# Reading the interface of a minibinder for a DUF3885 protein

The starting design is a helical minibinder of 66 residues, and its target is a DUF3885 domain-containing protein from Eubacteriales.

Target sequence: MSSLEKFISEEFKLLKLYSREADNILTIELCDYLYTSDAQYIDKCYEKAMKIFECINYKEDELFIVANIYKEKDYNYKEKINIERYLKNKKVLKSLNCISTDGKDVDSSVVDENEYISHYYLSCKTKDLNYKKLILDLCKHDLGFKVKRMHDYFIINKNKKICFRMMDDRFVDLIFNDLEFDKEKWINIK

Starting binder sequence: MTVIEKLREYAEKAKTANEEKRDVLHLKLNFAYRRYIDEKMDAGENTEEVREVIRVYREVRMIIRR

Predicted starting complex, target first:
């Protein structure tokens, strides 16, 4: 059993690396969409995502960083991951590992049975992560800016048992290990 | 089938899909777009076609999730 799977099963049981909607997940939209330029929109998304991230993840907190990649079983896919780009301390790459979630192990109404998700992960402290660059690139990639390779990122705080998930510029999902989390704390971040 | 046709097809299917199917269509839409864009960026291409694909993706992804 991988260290990530062991941690989830023992300490963060409500965390699923594929769920989009559940009672322990809060989705926060990053920006109201009536902006006149991409630059203004990106600045707003970045600022809000940064506030959320920094409320959770303190400098010395211990993290799992997970990059999710969707794959099809019959497709010959060249694997290119970008996680190294966001590390201040590249020595943490020694802990890079990979596990998979098969489509049959997920709700089959959500993920096709011929699809699977590769979860590339490592452990580091928040101070080892260039999270400012990561969040900015997540805001930009799908809008056509020159950012090569982007993944669906889960940043798991081992100390606080809160996961910051960001896939693109539109929203952040906060994943809690408790069904009775304080929604108003997070909804009111501006 | 072009990437634009694929993007529009997923978006059309999403209009009548239940919530679970829309989530799957969203992932498939994102996967198709990111593969195309990454290949074009590797080739150093910034053509009219690439810009149109970006515009279409930005339009159709709003149908699937808000």
């Amino acid at each position: 059993m991988s260290s990530l799977e062991k941690f989830i099963s023992e300490e963060f049981k409500l965390l699923k690396l594929y769920s989009r909607e559940a009672d322990n997940i809060l989705t926060i939209e990053l920006c109201d969409y009536l902006y006149t330029s991409d630059a203004q929109y990106i600045d707003k998304c970045y600022e809000k995502a940064m506030k959320i991230f920094e409320c959770i993840n303190y400098k010395e907190d211990e993290l799992f960083i997970v990059a999710n990649i969707y794959k099809e079983k019959d497709y010959n896919y060249k694997e290119k991951i970008n996680i190294e780009r966001y590390l201040k301390n590249k020595k943490v790459l020694k802990s890079l590992n990979c596990i998979s979630t098969d489509g049959k192990d997920v709700d089959s109404s959500v993920v096709d049975e011929n699809e699977y998700i590769s979860h590339y992960y490592l452990s580091c402290k928040t101070k080892d992560l260039n999270y400012k660059k990561l969040i900015l690139d997540l805001c930009k990639h799908d809008l056509g800016f020159k950012v090569k390779r982007m993944h669906d990122y889960f940043i798991i705080n081992k100390n606080k048992k809160i996961c910051f998930r960001m896939m693109d510029d539109r929203f952040v999902d906060l994943i809690f290990n408790d069904l009775e989390f304080d929604k108003e704390k997070w909804i009111n971040i501006k | 089938m072009t990437v634009i046709e694929k993007l529009r097809e997923y978006a059309e299917k999403a209009k009548t899909a239940n919530e679970e199917k829309r989530d799957v269509l969203h992932l498939k839409l994102n996967f198709a777009y990111r593969r195309y864009i990454d290949e074009k960026m590797d080739a150093g291409e910034n053509t009219e076609e690439v810009r149109e694909v970006i515009r279409v993706y930005r339009e159709v992804r709003m149908i699937i999730r808000r």

The binder's second helix supplies most of the interface, running from the target's R20 and V110, past Y70 and M167, to H141 and R149. Its third helix lies against the target loops carrying D142 and R170. Every structure and outcome here comes from computation, with no assay behind it. Each round edits the baseline, meaning the best design so far.

## Round 1: M62F

Problem: The binder's M62, on helix 3, only grazes target R170. Does M62F affect binding?

Solution: It seems to: predicted binding weakens. The new ring merely brushes target Y41, while binder H26 and Y33 lose contacts with target M167 and D142, respectively. Alone, the ring apparently disturbs the interface without finding a firm seat.

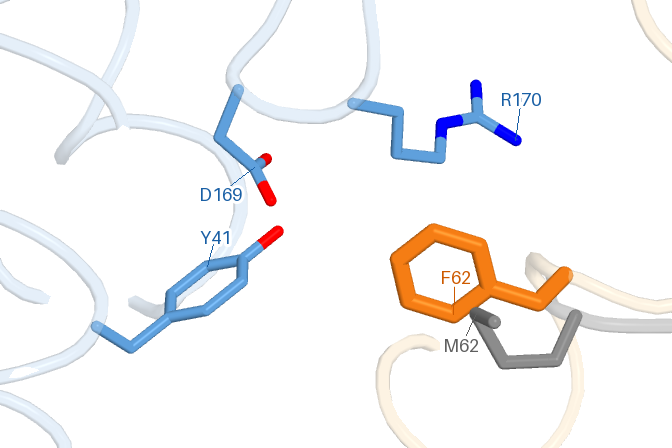
M62F near target Y41, D169 and R170, with the old side chain gray, the new one orange and target residues blue. Each close-up shows one of several predicted models, with close polar atoms joined by dashes; the description keeps to bonds found in a majority of the models.

## Round 2: M62E + R65M

Problem: Like M62, the binder's R65, in the tail after helix 3, makes only glancing contact with target R170. Would M62E + R65M leave binding unaffected?

Solution: No, binding is predicted to drop. E62 forms a salt bridge with target R170 and M65 rests on target R20, but binder Y33 releases target D142 and binder N30 leaves target M167. Those losses may outweigh the gains.

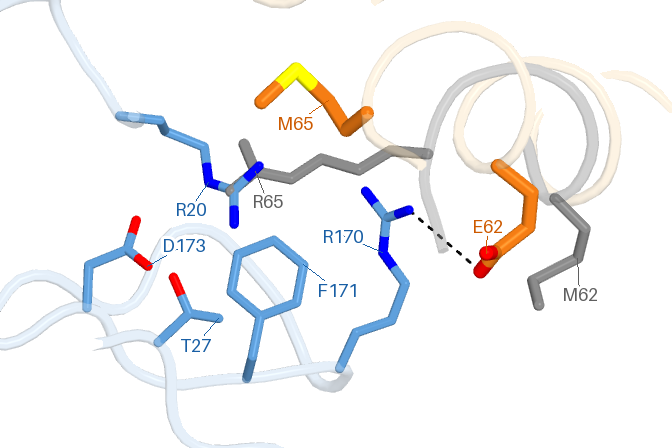
M62E + R65M beside target R20, R170 and F171.

## Round 3: Y57E

Problem: On helix 3, the binder's Y57 lies against target D142. How would you rate Y57E?

Solution: Harmful, most likely, by the prediction. E57 finds no lasting partner, the binder shifts, and its Y33 also loses target D142. Replacing a ring with a carboxylate beside an aspartate plausibly trades packing for repulsion.

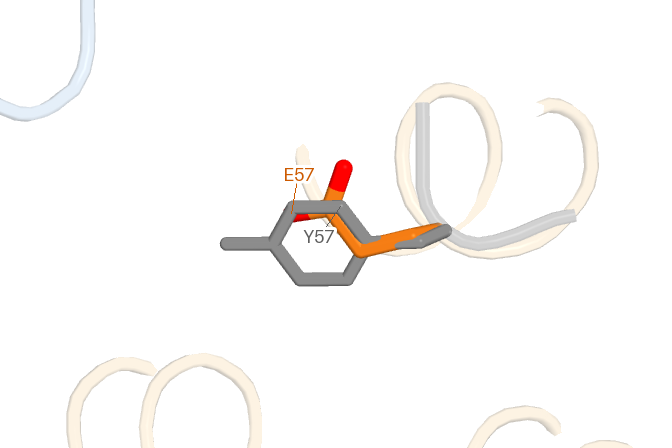
Y57E, with the old binder overlaid on the new pose and no target residue near enough to draw.

## Round 4: L27V + I54M

Problem: Binder L27, on helix 2, touches target Y70 and M167, while binder I54, on helix 3, meets target G144. Does L27V + I54M change binding?

Solution: Apparently so: modelled binding weakens. Both new side chains keep the same partners, and binder E39 gains a hydrogen bond to target Y75. The contacts do not explain the decline.

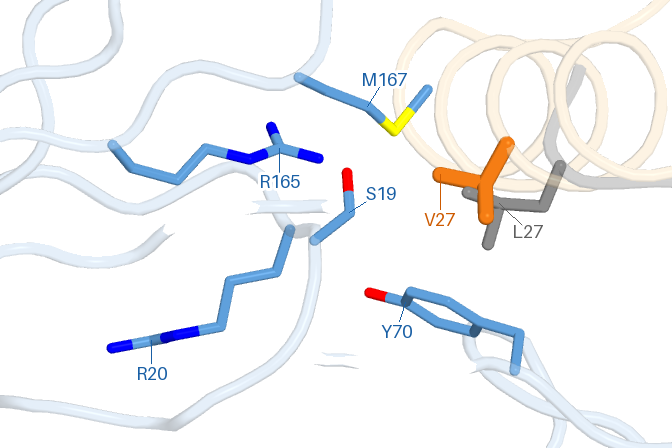
L27V among target R20, Y70, R165 and M167.

## Round 5: Y57F + R61Y

Problem: Binder Y57 rests on target D142. One turn along, R61 pairs with target D169 and holds target R170 through packing and a backbone hydrogen bond. Is binding indifferent to Y57F + R61Y?

Solution: No, predicted binding falls sharply, and the binder can no longer be placed reliably. Removing a positive charge beside an acidic loop is a plausible cause, although the lost hydroxyl at position 57 could also matter.

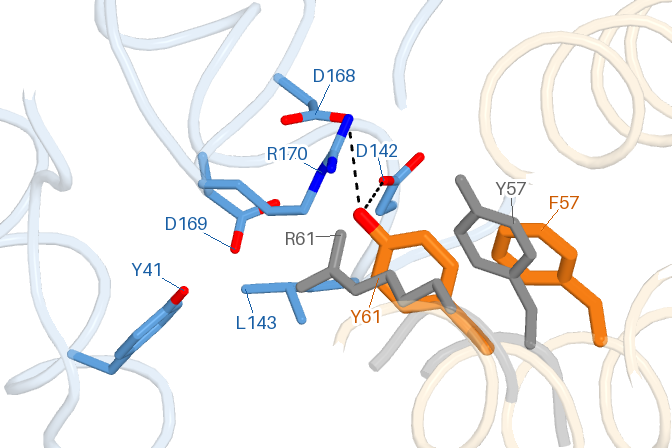
Y57F + R61Y near target D142, D168, D169 and R170.

## Round 6: K28H

Problem: The binder's K28, on helix 2, makes salt bridges with target D112 and E115. What is your verdict on K28H?

Solution: Very harmful, according to the prediction, which yields no trustworthy arrangement of the complex. Histidine is shorter than lysine and mostly uncharged, so it probably cannot hold this acidic patch.

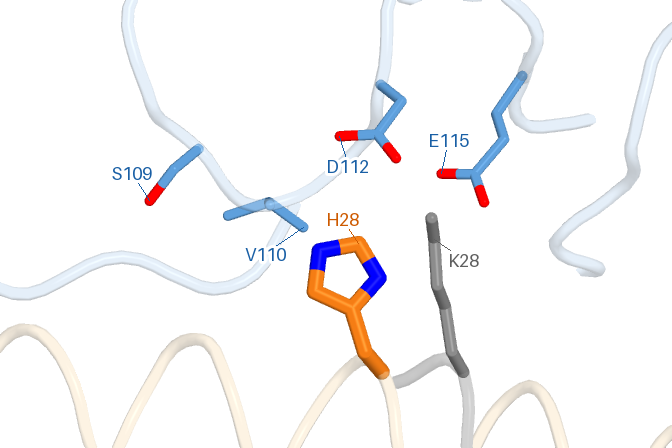
K28H beside target V110, D112 and E115.

## Round 7: M62F + R65Y

Problem: The baseline is still the starting design, whose M62 and R65 just skim target R170. Does M62F + R65Y affect binding?

Solution: It seems to: predicted binding improves, and both edits enter the baseline. F62 now presses against target R170, and Y65 against target R20 and F171. Since M62F alone is unfavorable, R65Y makes the difference, probably by spreading a broad ring over arginine and aromatic surfaces. Whether Y65 needs F62 is untested.

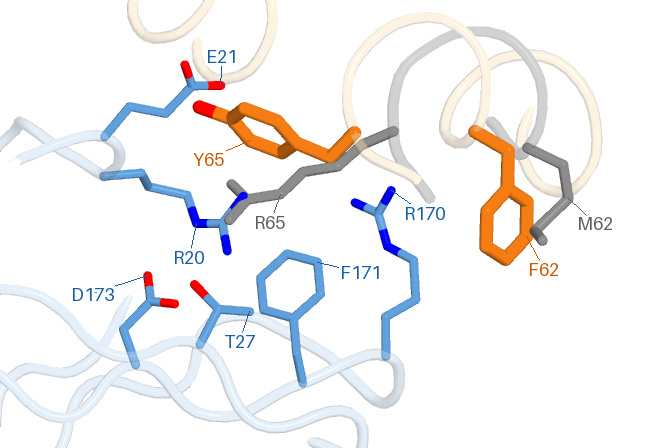
M62F + R65Y with target R20, R170 and F171.

## Round 8: M41Q

Problem: Near the end of helix 2, binder M41 leans on target K146. Is it true that M41Q would leave binding unchanged?

Solution: No, binding is expected to rise, and Q41 is carried forward. It keeps that contact and adds a hydrogen bond to the backbone of target F145, while binder R61 gains a salt bridge with target D142. An amide likely suits this loop because it can engage exposed backbone while retaining methionine's reach.

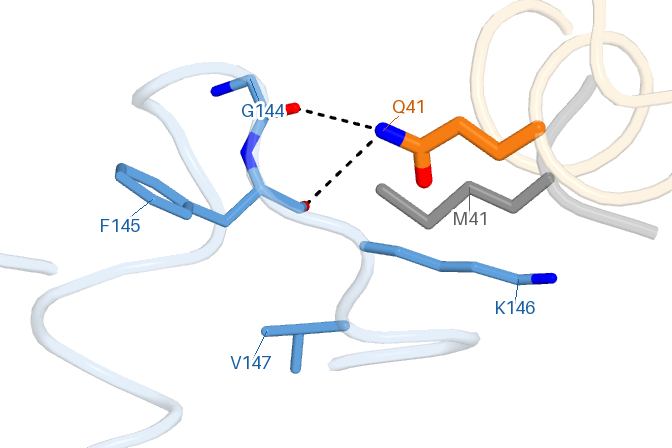
M41Q against the target loop from G144 to V147.

## Round 9: K28M + R58Y

Problem: Binder K28 now touches target Y70 and pairs with target E115. On helix 3, binder R58 pairs with target D38 and rests on target L143. How would you rate K28M + R58Y?

Solution: Most likely very harmful: the prediction finds no dependable binding position. Each edit removes a salt bridge. The result agrees with K28H in suggesting that the lysine matters, but the share due to R58Y is unknown.

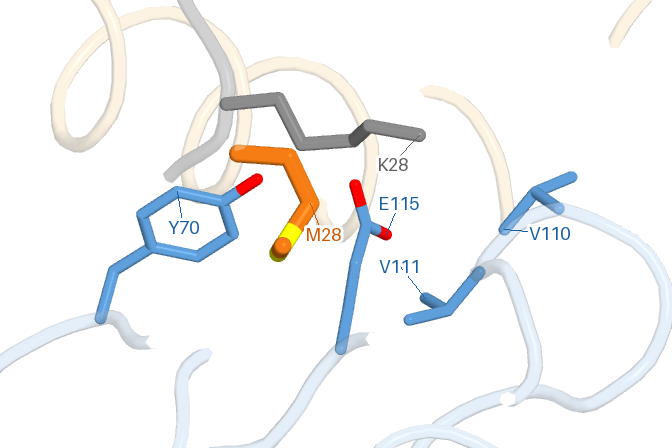
K28M near target Y70, V110, V111 and E115.

## Round 10: E20L + Q41E

Problem: At opposite ends of helix 2, binder E20 touches target V106, and binder Q41 engages target K146 and the F145 backbone. Does E20L + Q41E alter binding?

Solution: It appears to: computed binding weakens greatly. L20 settles on target S109, E41 only grazes target K148, and binder V24 loses target V110 and V111. Glutamate lacks glutamine's hydrogen bond donor, which may release the loop, though either edit could drive the loss.

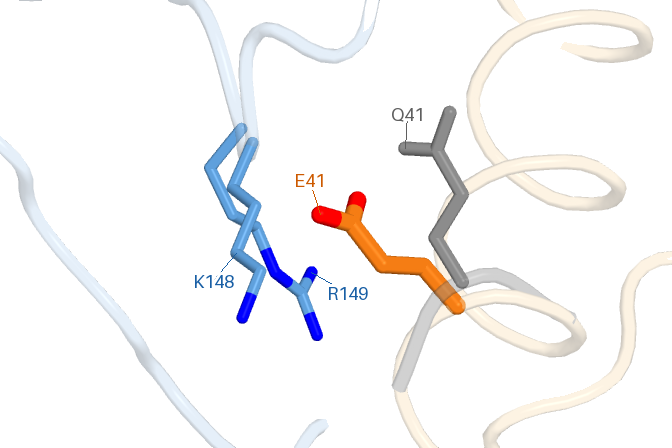
Q41E near target K148 and R149, with the old binder overlaid on the new pose.

## Round 11: F31K

Problem: Midway along helix 2, binder F31 nestles against target Y70 and Y77. Would binding be unaffected by F31K?

Solution: No, predicted binding drops steeply. K31 keeps target Y70 and gains a salt bridge with target E115, but the Y77 contact disappears and the binder shifts. The new charge pair seems a poor exchange for a ring that spans both tyrosines.

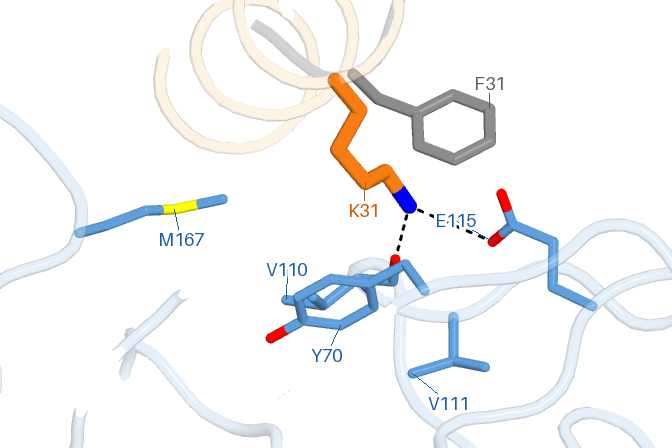
F31K near target Y70, E115 and M167, with the old binder superimposed on the new pose.

## Round 12: E19Q + Y57H

Problem: Early in helix 2, binder E19 sits against the similarly charged target E21. Binder Y57 lies on target D142. How do you judge E19Q + Y57H?

Solution: Beneficial, most likely: predicted binding improves, and both edits join the baseline. Q19 only brushes target R20 and E21, while H57 stays on target D142. Binder E20 and D23 gain hydrogen bonds to target Y18 and S19, respectively, although binder Q41 loses its bond to target F145. Relief of charge repulsion may let the start of helix 2 settle, but neither edit is tested alone.

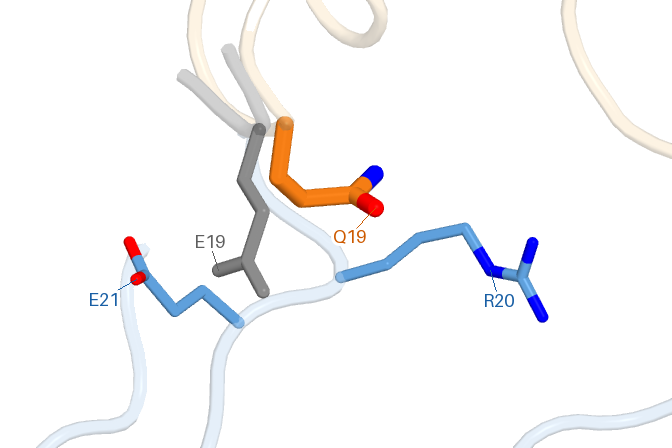
E19Q beside target R20 and E21.

## Round 13: D38N + Y65H

Problem: Binder D38, on helix 2, touches target K148 and bonds to the R149 backbone. Binder Y65 contacts target R20, M167, R170 and F171. Does D38N + Y65H affect binding?

Solution: It seems to: modelled binding is far weaker. The binder shifts, its N38 moves to target R149 and the M150 backbone, and its H65 touches only target R170. Losing a negative charge beside a basic loop and shrinking the tail's ring could both contribute.

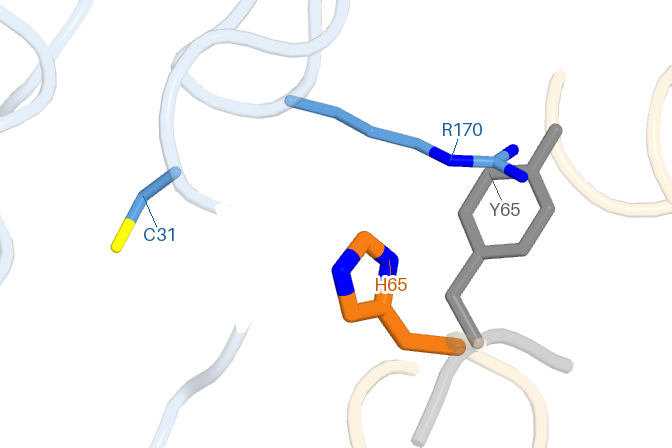
Y65H near target C31 and R170, with the old binder overlaid on the new pose.

## Round 14: H26N

Problem: On helix 2, binder H26 hydrogen-bonds to target D152 and lies against target M167. Is it true that H26N would make no difference?

Solution: No, binding is predicted to drop. N26 makes only faint contact with target M167 and R170. Asparagine is polar too, but it is probably too short to supply both the bond and the packing.

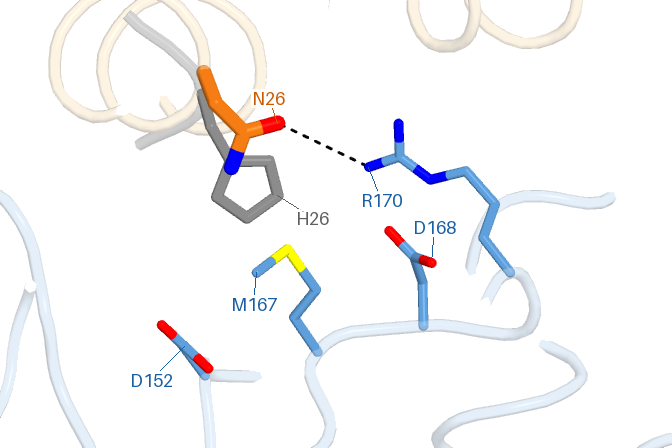
H26N among target D152, M167, D168 and R170.

## Round 15: K21V + F31R

Problem: Binder K21, on helix 2, skims target S109 and V110, while binder F31 meets target Y70 and Y77. How would you rate K21V + F31R?

Solution: Neutral, most likely: predicted binding is about the same, and the baseline stands. V21 rests on target V110, and R31 keeps target Y70 while forming salt bridges with target E72 and E115. Arginine's flat, charged tip may replace the ring better than lysine does, or V21 may offset a loss.

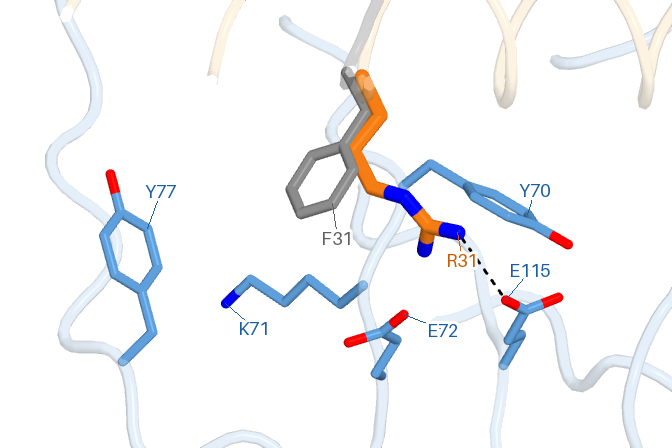
F31R beside target Y70, E72, Y77 and E115.

## Round 16: H26L + N46D

Problem: Binder H26 engages target D152 and M167, whereas binder N46, in the loop after helix 2, has no stable target partner. Does H26L + N46D influence binding?

Solution: Apparently so: predicted binding weakens severely. L26 retains target M167 but cannot hydrogen-bond to target D152, and D46 remains unengaged. Together with H26N, this points to the histidine's polar contact, though an indirect effect of N46D cannot be excluded.

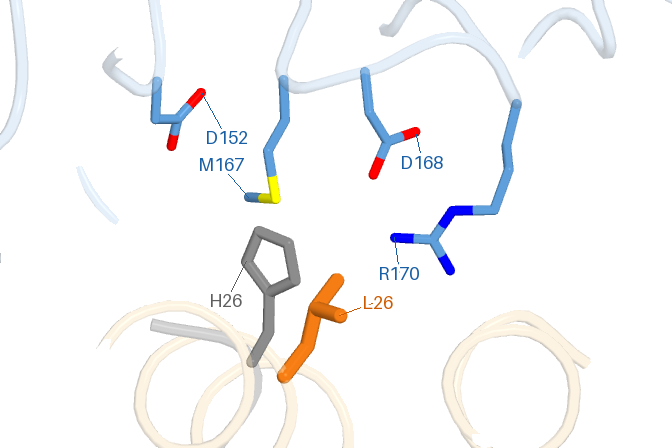
H26L near target D152, M167, D168 and R170.

## Round 17: R35M + D38Q

Problem: On helix 2, binder R35 lies along target Y75 and hydrogen-bonds to it, while binder D38 holds target K148 and the R149 backbone. Would R35M + D38Q leave binding as it is?

Solution: No, a large drop is predicted, and the baseline stays. M35 still touches target Y75 and Q38 touches target R149, but both hydrogen bonds vanish. Packing alone seems insufficient. As with D38N, the acid is removed alongside another edit, so its importance remains an inference.

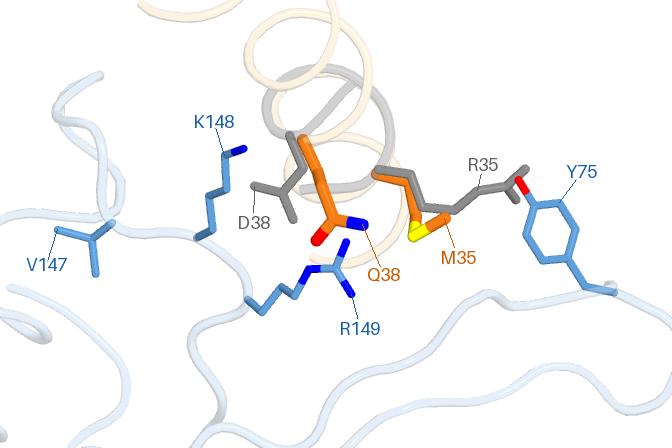
R35M + D38Q with target Y75, V147, K148 and R149.

## What this target wants from a binder

The best design carries E19Q + M41Q + Y57H + M62F + R65Y. It is predicted to bind far better than the starting design, with a confidently modelled interface.

Final binder sequence: MTVIEKLREYAEKAKTANQEKRDVLHLKLNFAYRRYIDEKQDAGENTEEVREVIRVHREVRFIIYR

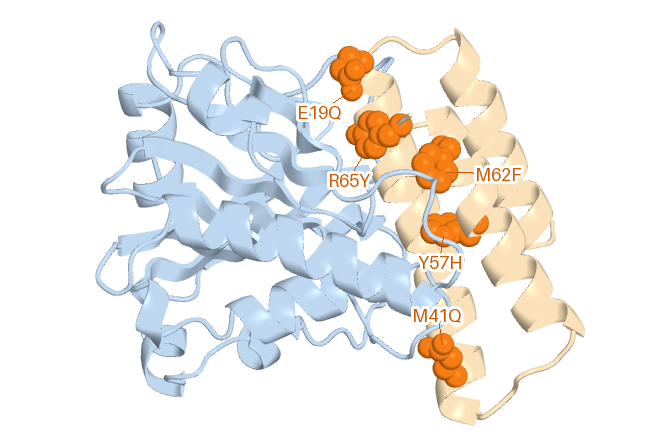
The final complex, with the target pale blue, the binder pale orange and side chains that differ from the start as orange spheres.

Along binder helix 2, the predictions favor side chains that combine packing with a matched polar group: histidine at 26 for target D152 and M167, lysine at 28 for target E115, and glutamine at 41 for the target backbone around G144. Position 31 suits phenylalanine against target Y70 and Y77, although arginine is tolerated alongside K21V. Paired edits also suggest a neutral residue at binder position 19, arginine at 35 and aspartate at 38.

On helix 3 and the tail, the predictions favor a ring at 57 against target D142, and tyrosine at 65, accompanied by phenylalanine at 62, over target R20, R170 and F171. Binder arginines at 58 and 61 face target acids and appear worth keeping, though each is changed only in a pair.

They disfavor an acid at binder position 57, lysine at 31, and replacements that give up the charge at 28 or the hydrogen bond at 26. A new salt bridge is no guarantee of better predicted binding when established contacts are lost along with it.